Side-chain substitutions in a nanobody designed against a phage tail assembly protein

The target was a phage tail assembly protein from Clostridium, possibly a single domain of it: MENNIEIIGTGTLKLKRPISIDGKETNEIKYDFDKLTGMDIEEVFKEATRSGYMISASYELDPIIGGRMFAKASDLDFSDVNRLKLKDYTEAANIARAFFIQDSDGNQEESN

The starting nanobody, numbered sequentially along its chain, was: QVQLVESGGGLVQAGGSLRLSCAASGSISKVIFWGWYRQAPGKQREVVATSITETDTKYADSVKGRFTISRDNDKNTVDLQMNNLKPEDTADYYCRAIIILLDGGMGGYWGQGTQVTVSS

The two are predicted to dock like this:
């Protein structure tokens, strides 16, 4: 897709600690955030709410929401992503969080 | 309060090599994305190389095999090794980072740029 920029939107997460998914040892997970739509966010919010998780206004920064969005981008259930060892889970969540903010600038003081 | 500072630019003959570095300083908890971008006179800024994880790196087709991005999470730096440079690599090169701040905030930041000129 010509409008699929992205350097952050697609890629492969290589796991430091492989896990078993559907009976297969998994040592890397391919993801594609560019395929996601508002339906995917709606489903993530419904699933998180059903699990008892309180979603805040800062959901773009939330590693739990990030992990759920990473699962959507990888065609995995969150129950599988949630079994990643913590360093791998954190990387997965950070990829999703970086996607949410990749086109915005933070507060930077310009030096002149 | 984050500052990115590029270094390593300069004038080099075609076929030569340069190594660019970018250091992030300030209230940083973690840098979760590094990117190198470039802008030649009269052109749009374009992506050159990115590193979102230690193992997930990507390159523009025009630089694959010649450029290598690498990051140092302990120093909060990213480097771009540029080999076999060509005149068309002449541009201002910019570092970008997406950073989790010590206060839990998060944002994208740009450096001020470093100029690379490749002469024939």
């Amino acid at each position: 897709m010509e409008n699929n920029i992205e350097i952050i939107g697609t890629g492969t997460l290589k796991l430091k600690r492989p896990i078993s998914i559907d009976g297969k040892e998994t040592n890397e997970i391919k993801y594609d955030f560019d395929k996601l739509t508002g339906m995917d966010i709606e489903e993530v919010f419904k699933e998180a709410t059903r699990s008892g998780y309180m979603i805040s206004a800062s959901y773009e920064l939330d590693p739990i929401i990030g992990g759920r969005m990473f699962a959507k981008a990888s065609d995995l259930d969150f129950s599988d992503v949630n079994r990643l060892k913590l360093k791998d889970y954190t990387e997965a969540a950070n990829i999703a969080r970086a996607f949410f903010i990749q086109d915005s600038d933070g507060n930077q003081e310009e030096s002149n | 309060q984050v500052q990115l500072v590029e270094s390593g630019g300069g004038l080099v003959q075609a076929g030569g090599s340069l190594r660019l570095s970018c250091a992030a300083s300030g209230s940083i908890s973690k840098v979760i994305f590094w990117g190198w971008y470039r802008q030649a006179p009269g052109k749009q800024r374009e992506v050159v190389a990115t590193s979102i994880t230690e193992t997930d790196t990507k390159y523009a087709d025009s630089v694959k095999g010649r450029f290598t991005i690498s990051r140092d999470n302990d120093k909060n730096t990213v480097d771009l090794q540029m080999n076999n440079l060509k005149p068309e690599d002449t541009a201002d090169y910019y570092c970008r980072a997406i950073i989790i701040l010590l206060d839990g905030g998060m944002g994208g930041y740009w450096g001020q740029g470093t100029q690379v000129t490749v002469s024939s």

All structures and binding outcomes here were predicted by computation, and none was measured.

The first variant combined Lys58Asn in CDR2 with Tyr109Phe in CDR3. Lys58 had hydrogen-bonded to the backbone of target Thr10, and Tyr109 had rested on target Gly106, Asn107 and Gln108. By the model, the variant was far less likely to bind than the starting design. No reliable pose emerged, although a shorter residue 58 may have failed to reach the target's strand.

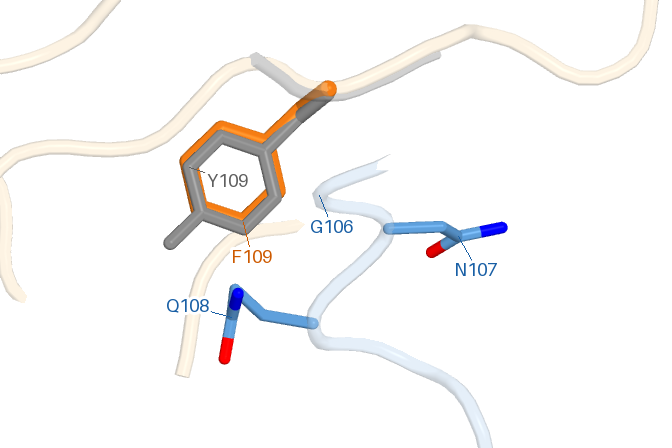
Tyr109Phe beside target Gly106, Asn107 and Gln108, with the old side chain gray, the new one orange and target residues blue. Dashes in these pictures mark polar contacts in a single prediction; the text follows the consensus of the predictions, so the two can differ.

Thr50His, Met106Leu and Gly107Lys followed. Thr50 in CDR2 had touched target Ile7; in CDR3, Met106 had lain against target Leu61, Arg97, Ala98 and Ile101, while Gly107 only grazed the surface. The model judged binding more likely, and this became the running best. His50 kept Ile7, Leu106 kept all but Ala98, and Lys107 formed a salt bridge with target Glu109. That charge pairing plausibly helped, though its effect was not isolated.

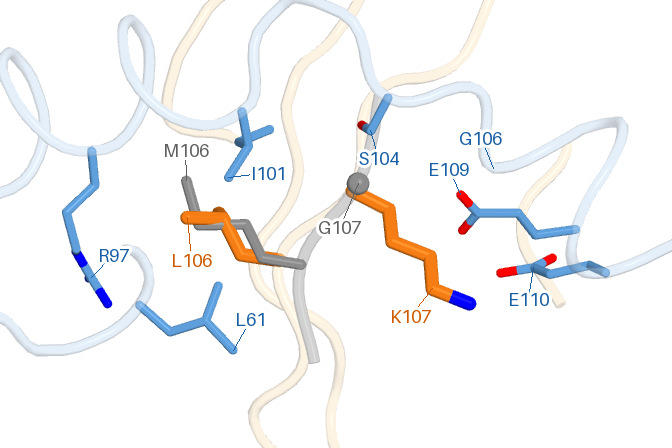
Met106Leu and Gly107Lys with target Leu61, Arg97, Ile101 and Glu109.

Asp56Trp, Ile100Val and Leu106Ile were then introduced. Asp56 in CDR2 had hydrogen-bonded to target Tyr31 and the Thr12 backbone, Ile100 had brushed target Asn94 and Arg97, and Leu106 had packed against target Leu61, Arg97 and Ile101. Predicted binding became far less likely. The pose was uncertain, but tryptophan cannot accept hydrogen bonds as a carboxylate does.

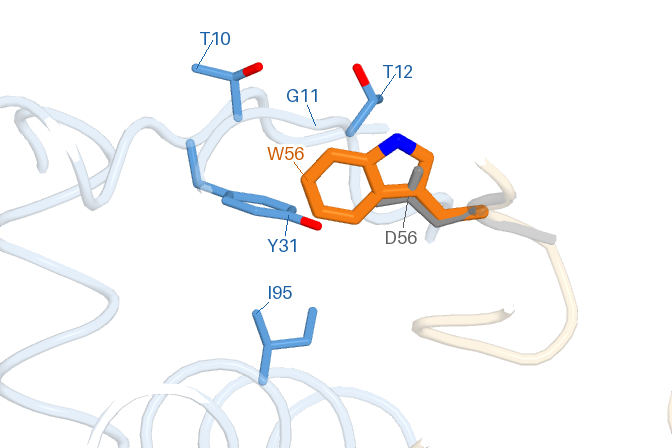
Asp56Trp, overlaid on the earlier pose, near target Thr12 and Tyr31.

Asp56Asn and Lys107Gly altered the partners of target Thr12 and Tyr31 and of target Glu109, respectively. This pair was far less likely to bind in the model. Asn56 held Tyr31 but released Thr12, and Gly107 made no stable contact, so two polar anchors were probably weakened at once.

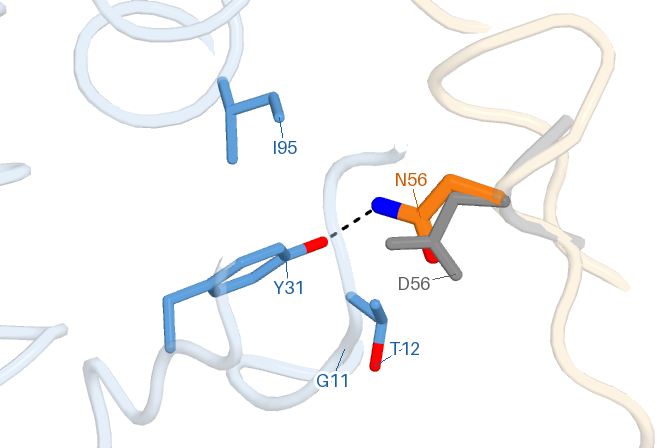
Asp56Asn beside target Thr12 and Tyr31.

Another variant carried Ile32Lys, Asp56Phe and Gly108Pro. Ile32 in CDR1 had contacted target Asn94 and Ala98, Asp56 had made its two hydrogen bonds, and Gly108 had bonded through its backbone to target Ser104 and Gly106. The model rated it far less likely to bind and could not place it confidently. Proline lacks a backbone amide hydrogen, one of several possible causes.

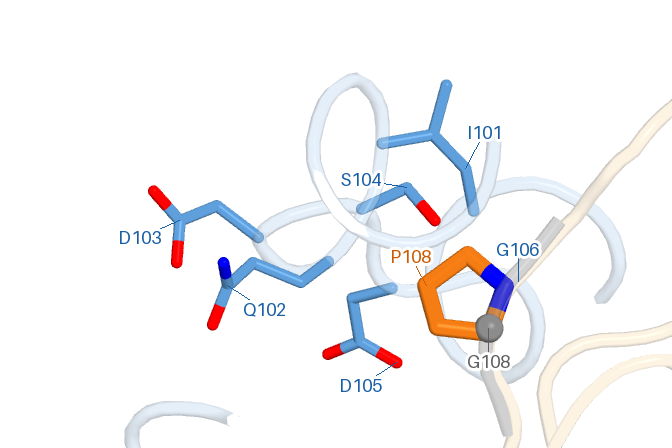
Gly108Pro, overlaid on the earlier pose, near target Ser104 and Gly106.

Ile32Leu and His50Tyr changed residues packed against target Asn94 and Ala98 and against target Ile7, respectively. The computed chance of binding fell sharply. Leu32 retained only Asn94, while Tyr50 added packing and a backbone hydrogen bond at target Ile8. These contacts did not explain so large a fall.

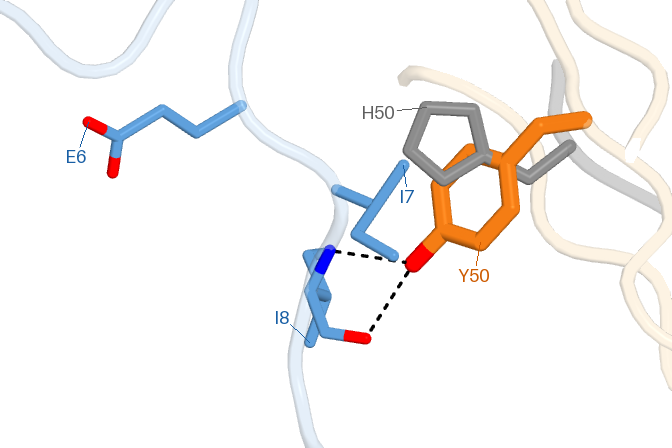
His50Tyr beside target Glu6, Ile7 and Ile8.

Phe33Trp, at a CDR1 contact with target Ile7, was paired with Lys107Val, at the salt bridge to target Glu109. Binding was less likely, by the model. Trp33 still met Ile7, but Val107 scarcely reached the target, suggesting that its acidic loop preferred a long, positive side chain.

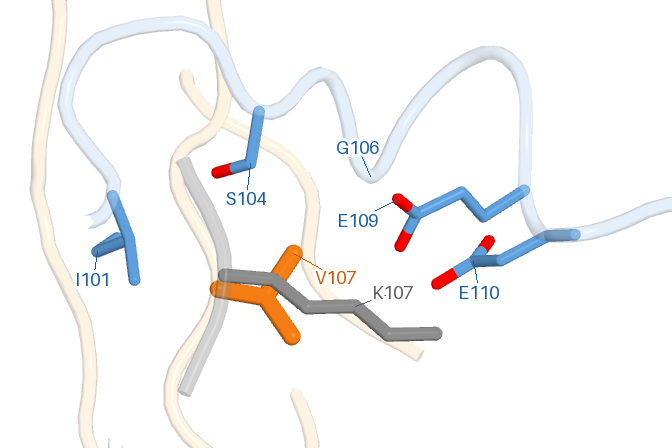
Lys107Val with target Gly106, Glu109 and Glu110.

Lys58Asn was next combined with Leu106Trp. Lys58 now lay on target Ile8, and Leu106 on target Leu61, Arg97 and Ile101. The variant was predicted to be far less likely to bind. It had no dependable pose; the indole may have been too bulky, or Asn58 too short.

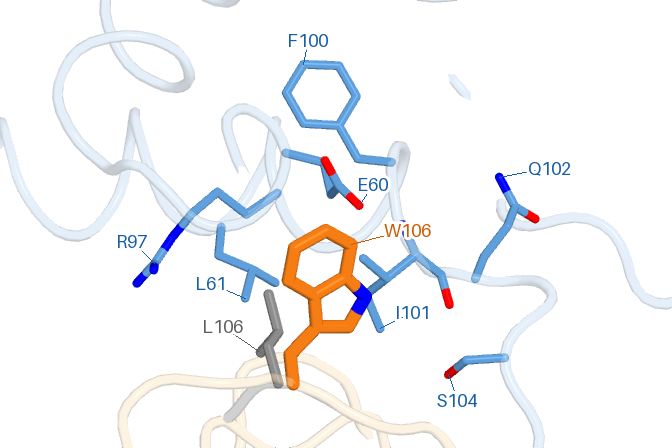
Leu106Trp, overlaid on the earlier pose, near target Leu61, Arg97 and Ile101.

Ile52Phe in CDR2 came with Asp103Ser and Gly108Ser in CDR3. Ile52 had touched target Ile95, Asp103 had no steady partner, and Gly108 had made its backbone bonds. The model found this variant far more likely to bind, and all three substitutions entered the running best. Phe52 spanned target Ile7, Ile95, Ala98 and Phe99, whereas Ser103 stayed free and Ser108 preserved the backbone bonds. Fuller coverage of that hydrophobic patch was a plausible cause, although the three were not separated.

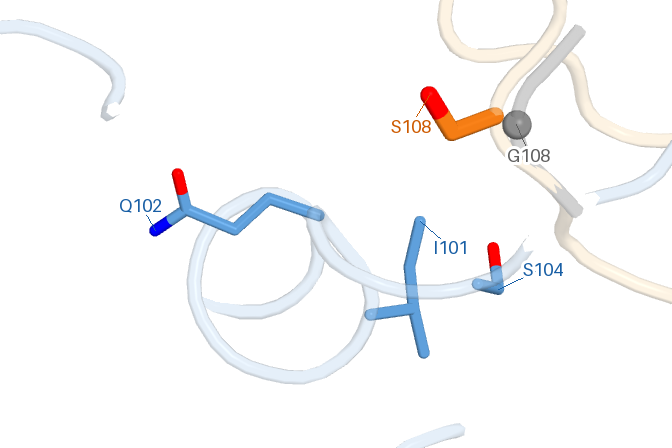
Gly108Ser beside target Ile101, Gln102 and Ser104.

Phe52His, Asp56Gln and Ser108Gly addressed that patch, the bonds to target Thr12 and Tyr31, and the CDR3 backbone bonds. Modelled binding was much less likely. His52 touched only target Ile95, Gln56 kept Thr12 but lost Tyr31, and Gly108 bonded as before. A smaller, more polar ring probably suited the patch poorly.

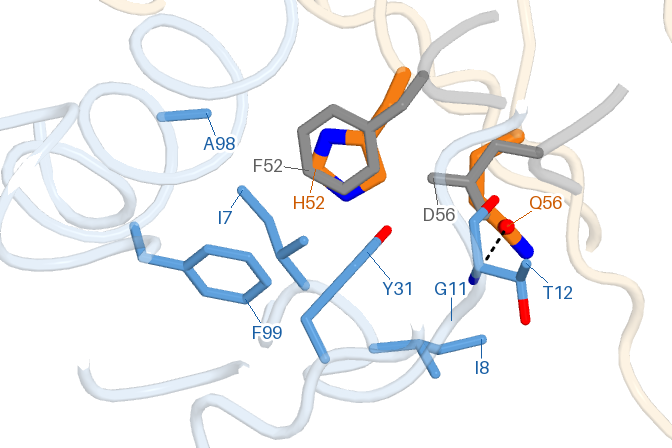
Phe52His and Asp56Gln with target Ile7, Thr12, Tyr31, Ala98 and Phe99.

Ile32Val, Phe33Tyr and Ser108Tyr replaced residues contacting target Asn94, Ile7 and the Ser104 and Gly106 pair, respectively. By the model, the result was far less likely to bind. Those contacts survived and Tyr108 also reached target Asp105, but binder Arg96 and Ile98 lost target Gln102, and Leu106 lost target Leu61. The added bulk may have displaced CDR3.

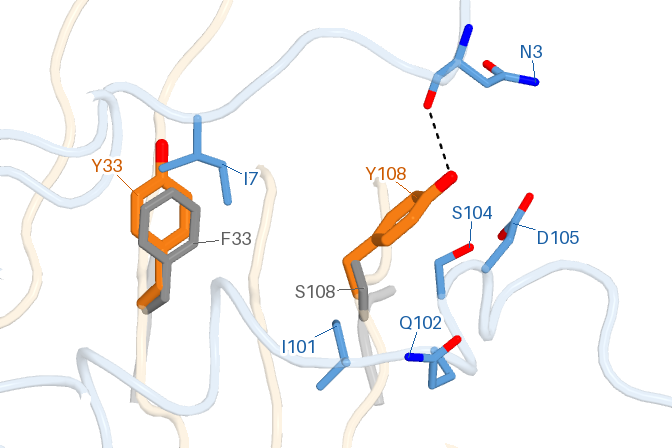
Ser108Tyr and Phe33Tyr with target Ile7, Gln102, Ser104 and Asp105.

Ile32Asn, Leu106Tyr and Lys107Gln were made together, where the old residues had met target Asn94, the surface around target Ile101, and target Glu109. The predicted likelihood of binding dropped steeply. With no trustworthy pose, crowding at 106 and loss of charge at 107 remained conjectures.

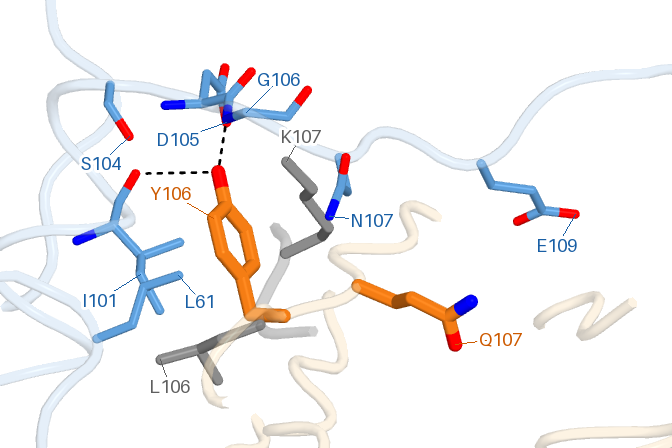
Leu106Tyr and Lys107Gln with target Leu61, Ile101 and Glu109.

Thr57Ile in CDR2 and Leu101Asp in CDR3 changed residues without stable target contacts. The model considered the variant more likely to bind, making it the running best. Neither new residue engaged the target, and binder Ile98 and Tyr109 lost some packing, so the contacts left the gain unexplained.

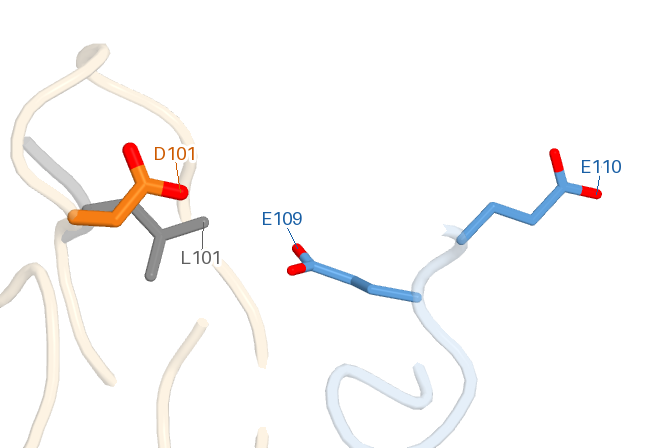
Leu101Asp with target Glu109 and Glu110.

Asp56Tyr, Leu106Gln and Ser108Asn affected the bonds to target Thr12 and Tyr31, the packing around target Ile101, and the backbone bonds to target Ser104 and Gly106. This combination was computed to be far less likely to bind. Its pose was unresolved, but losing both the carboxylate and a hydrophobic contact could have been costly.

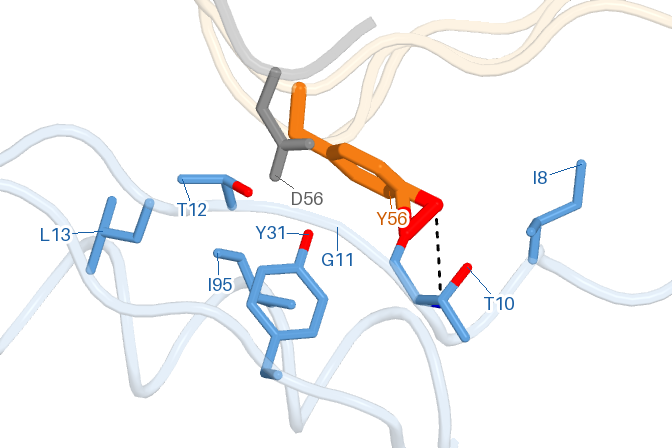
Asp56Tyr near target Thr12, Tyr31 and Ile95.

Thr53Met and Tyr109Val replaced a CDR2 residue that skimmed target Leu13 and Glu91 and a ring resting on target Gly106. Binding became far less likely in the model. No convincing pose was found, leaving the cause unclear.

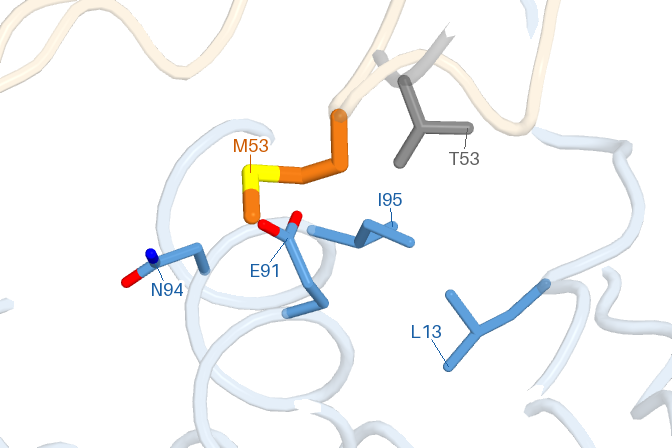
Thr53Met, overlaid on the earlier pose, near target Leu13 and Glu91.

Phe52Leu, Thr55Ser and Arg96Leu formed another variant. Phe52 had covered the hydrophobic patch and Thr55 had grazed target Lys14, while Arg96 in CDR3 had packed on target Ile7 and bonded to the backbones of target Ile5 and Gln102. The model made binding far less likely and gave no firm pose. Leucine's side chain could not have reproduced the arginine's hydrogen bonds.

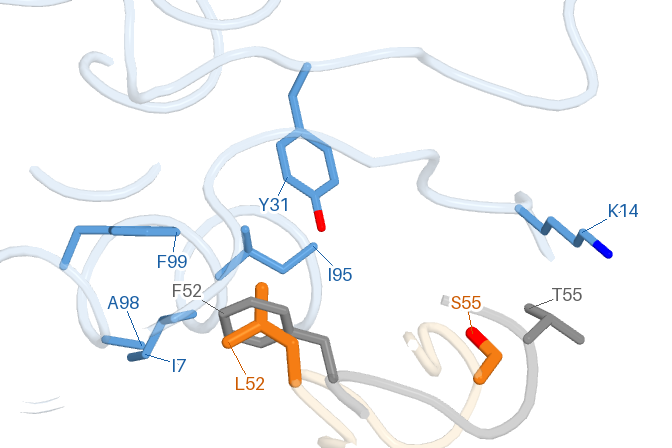
Phe52Leu and Thr55Ser with target Ile7, Lys14, Ile95 and Phe99.

Phe52Leu was also combined with Thr55Asn and Asp56His, at the patch, beside target Lys14, and at target Thr12 and Tyr31. This variant was predicted to be far less likely to bind. Leu52 reached only target Ile95, Asn55 had no stable partner, and His56 kept Tyr31 without Thr12. As with Ile52 and His52, a smaller side chain apparently left the patch underfilled.

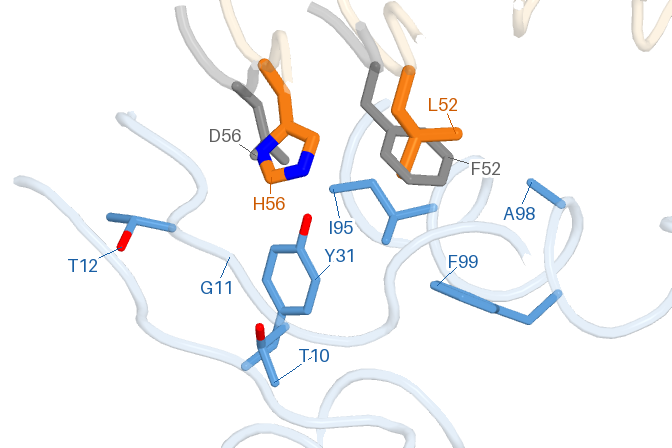
Asp56His and Phe52Leu with target Thr12, Tyr31, Ile95 and Phe99.

Phe33Tyr, Lys58Tyr and Tyr109Asp changed residues that had touched target Ile7, Ile8 and Thr10, and Gly106, respectively. By the model, binding was less likely. Tyr33 kept Ile7 and Tyr58 kept Ile8, but the Thr10 hydrogen bond disappeared. Asp109 disengaged and binder Ser108 lost its bond to target Gly106, perhaps because the acidic loop repelled the new charge.

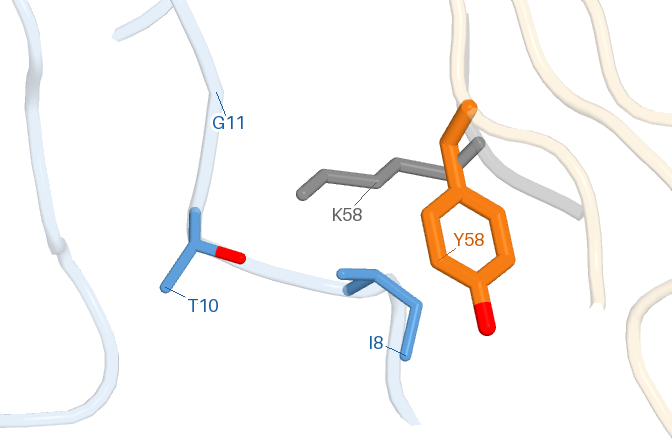
Lys58Tyr beside target Ile8, Thr10 and Gly11.

Ile32Leu, His50Thr and Asp56Thr altered contacts with target Asn94, with Ile8, and with Thr12 and Tyr31. The model ranked the variant far less likely to bind. Leu32 kept Asn94, but Thr50 lost contact, Thr56 made neither hydrogen bond, and binder Phe52 left target Phe99. The threonines were probably too short for these sites.

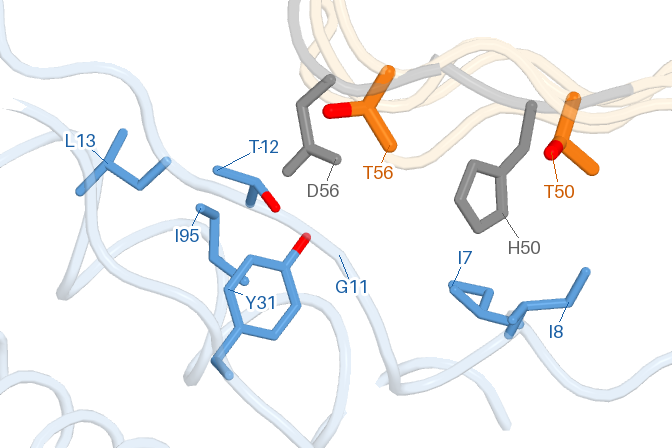
Asp56Thr and His50Thr with target Ile8, Thr12 and Tyr31.

The best design overall carried Thr50His, Ile52Phe, Thr57Ile, Leu101Asp, Asp103Ser, Met106Leu, Gly107Lys and Gly108Ser. It had a confidently modelled interface and was predicted to be far more likely to bind than the start.

Its sequence was: QVQLVESGGGLVQAGGSLRLSCAASGSISKVIFWGWYRQAPGKQREVVAHSFTETDIKYADSVKGRFTISRDNDKNTVDLQMNNLKPEDTADYYCRAIIIDLSGGLKSYWGQGTQVTVSS

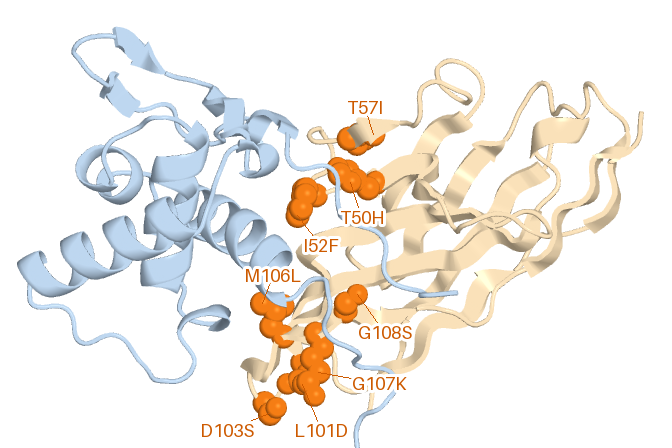
The final complex, with the target pale blue, the binder pale orange and substituted side chains as orange spheres.

Although every variant changed several positions, the predictions favored a recognizable set of features. Hydrophobic contact came from phenylalanine at binder position 52, against target Ile7, Ile95, Ala98 and Phe99, and from leucine at 106, against target Leu61, Arg97 and Ile101, supported by Ile32, Phe33, His50 and Ile98. Polar anchoring came from binder Asp56 at target Thr12 and Tyr31, Lys58 at Thr10, Arg96 at the Ile5 and Gln102 backbones, and Lys107 at Glu109. A small residue at binder position 108 and tyrosine at 109 suited the target's loop around Gly106. The predictions disfavored variants that replaced Asp56, shrank Phe52, removed the charge of Lys107, placed aromatic or polar residues at 106, or put proline or a bulky side chain at 108.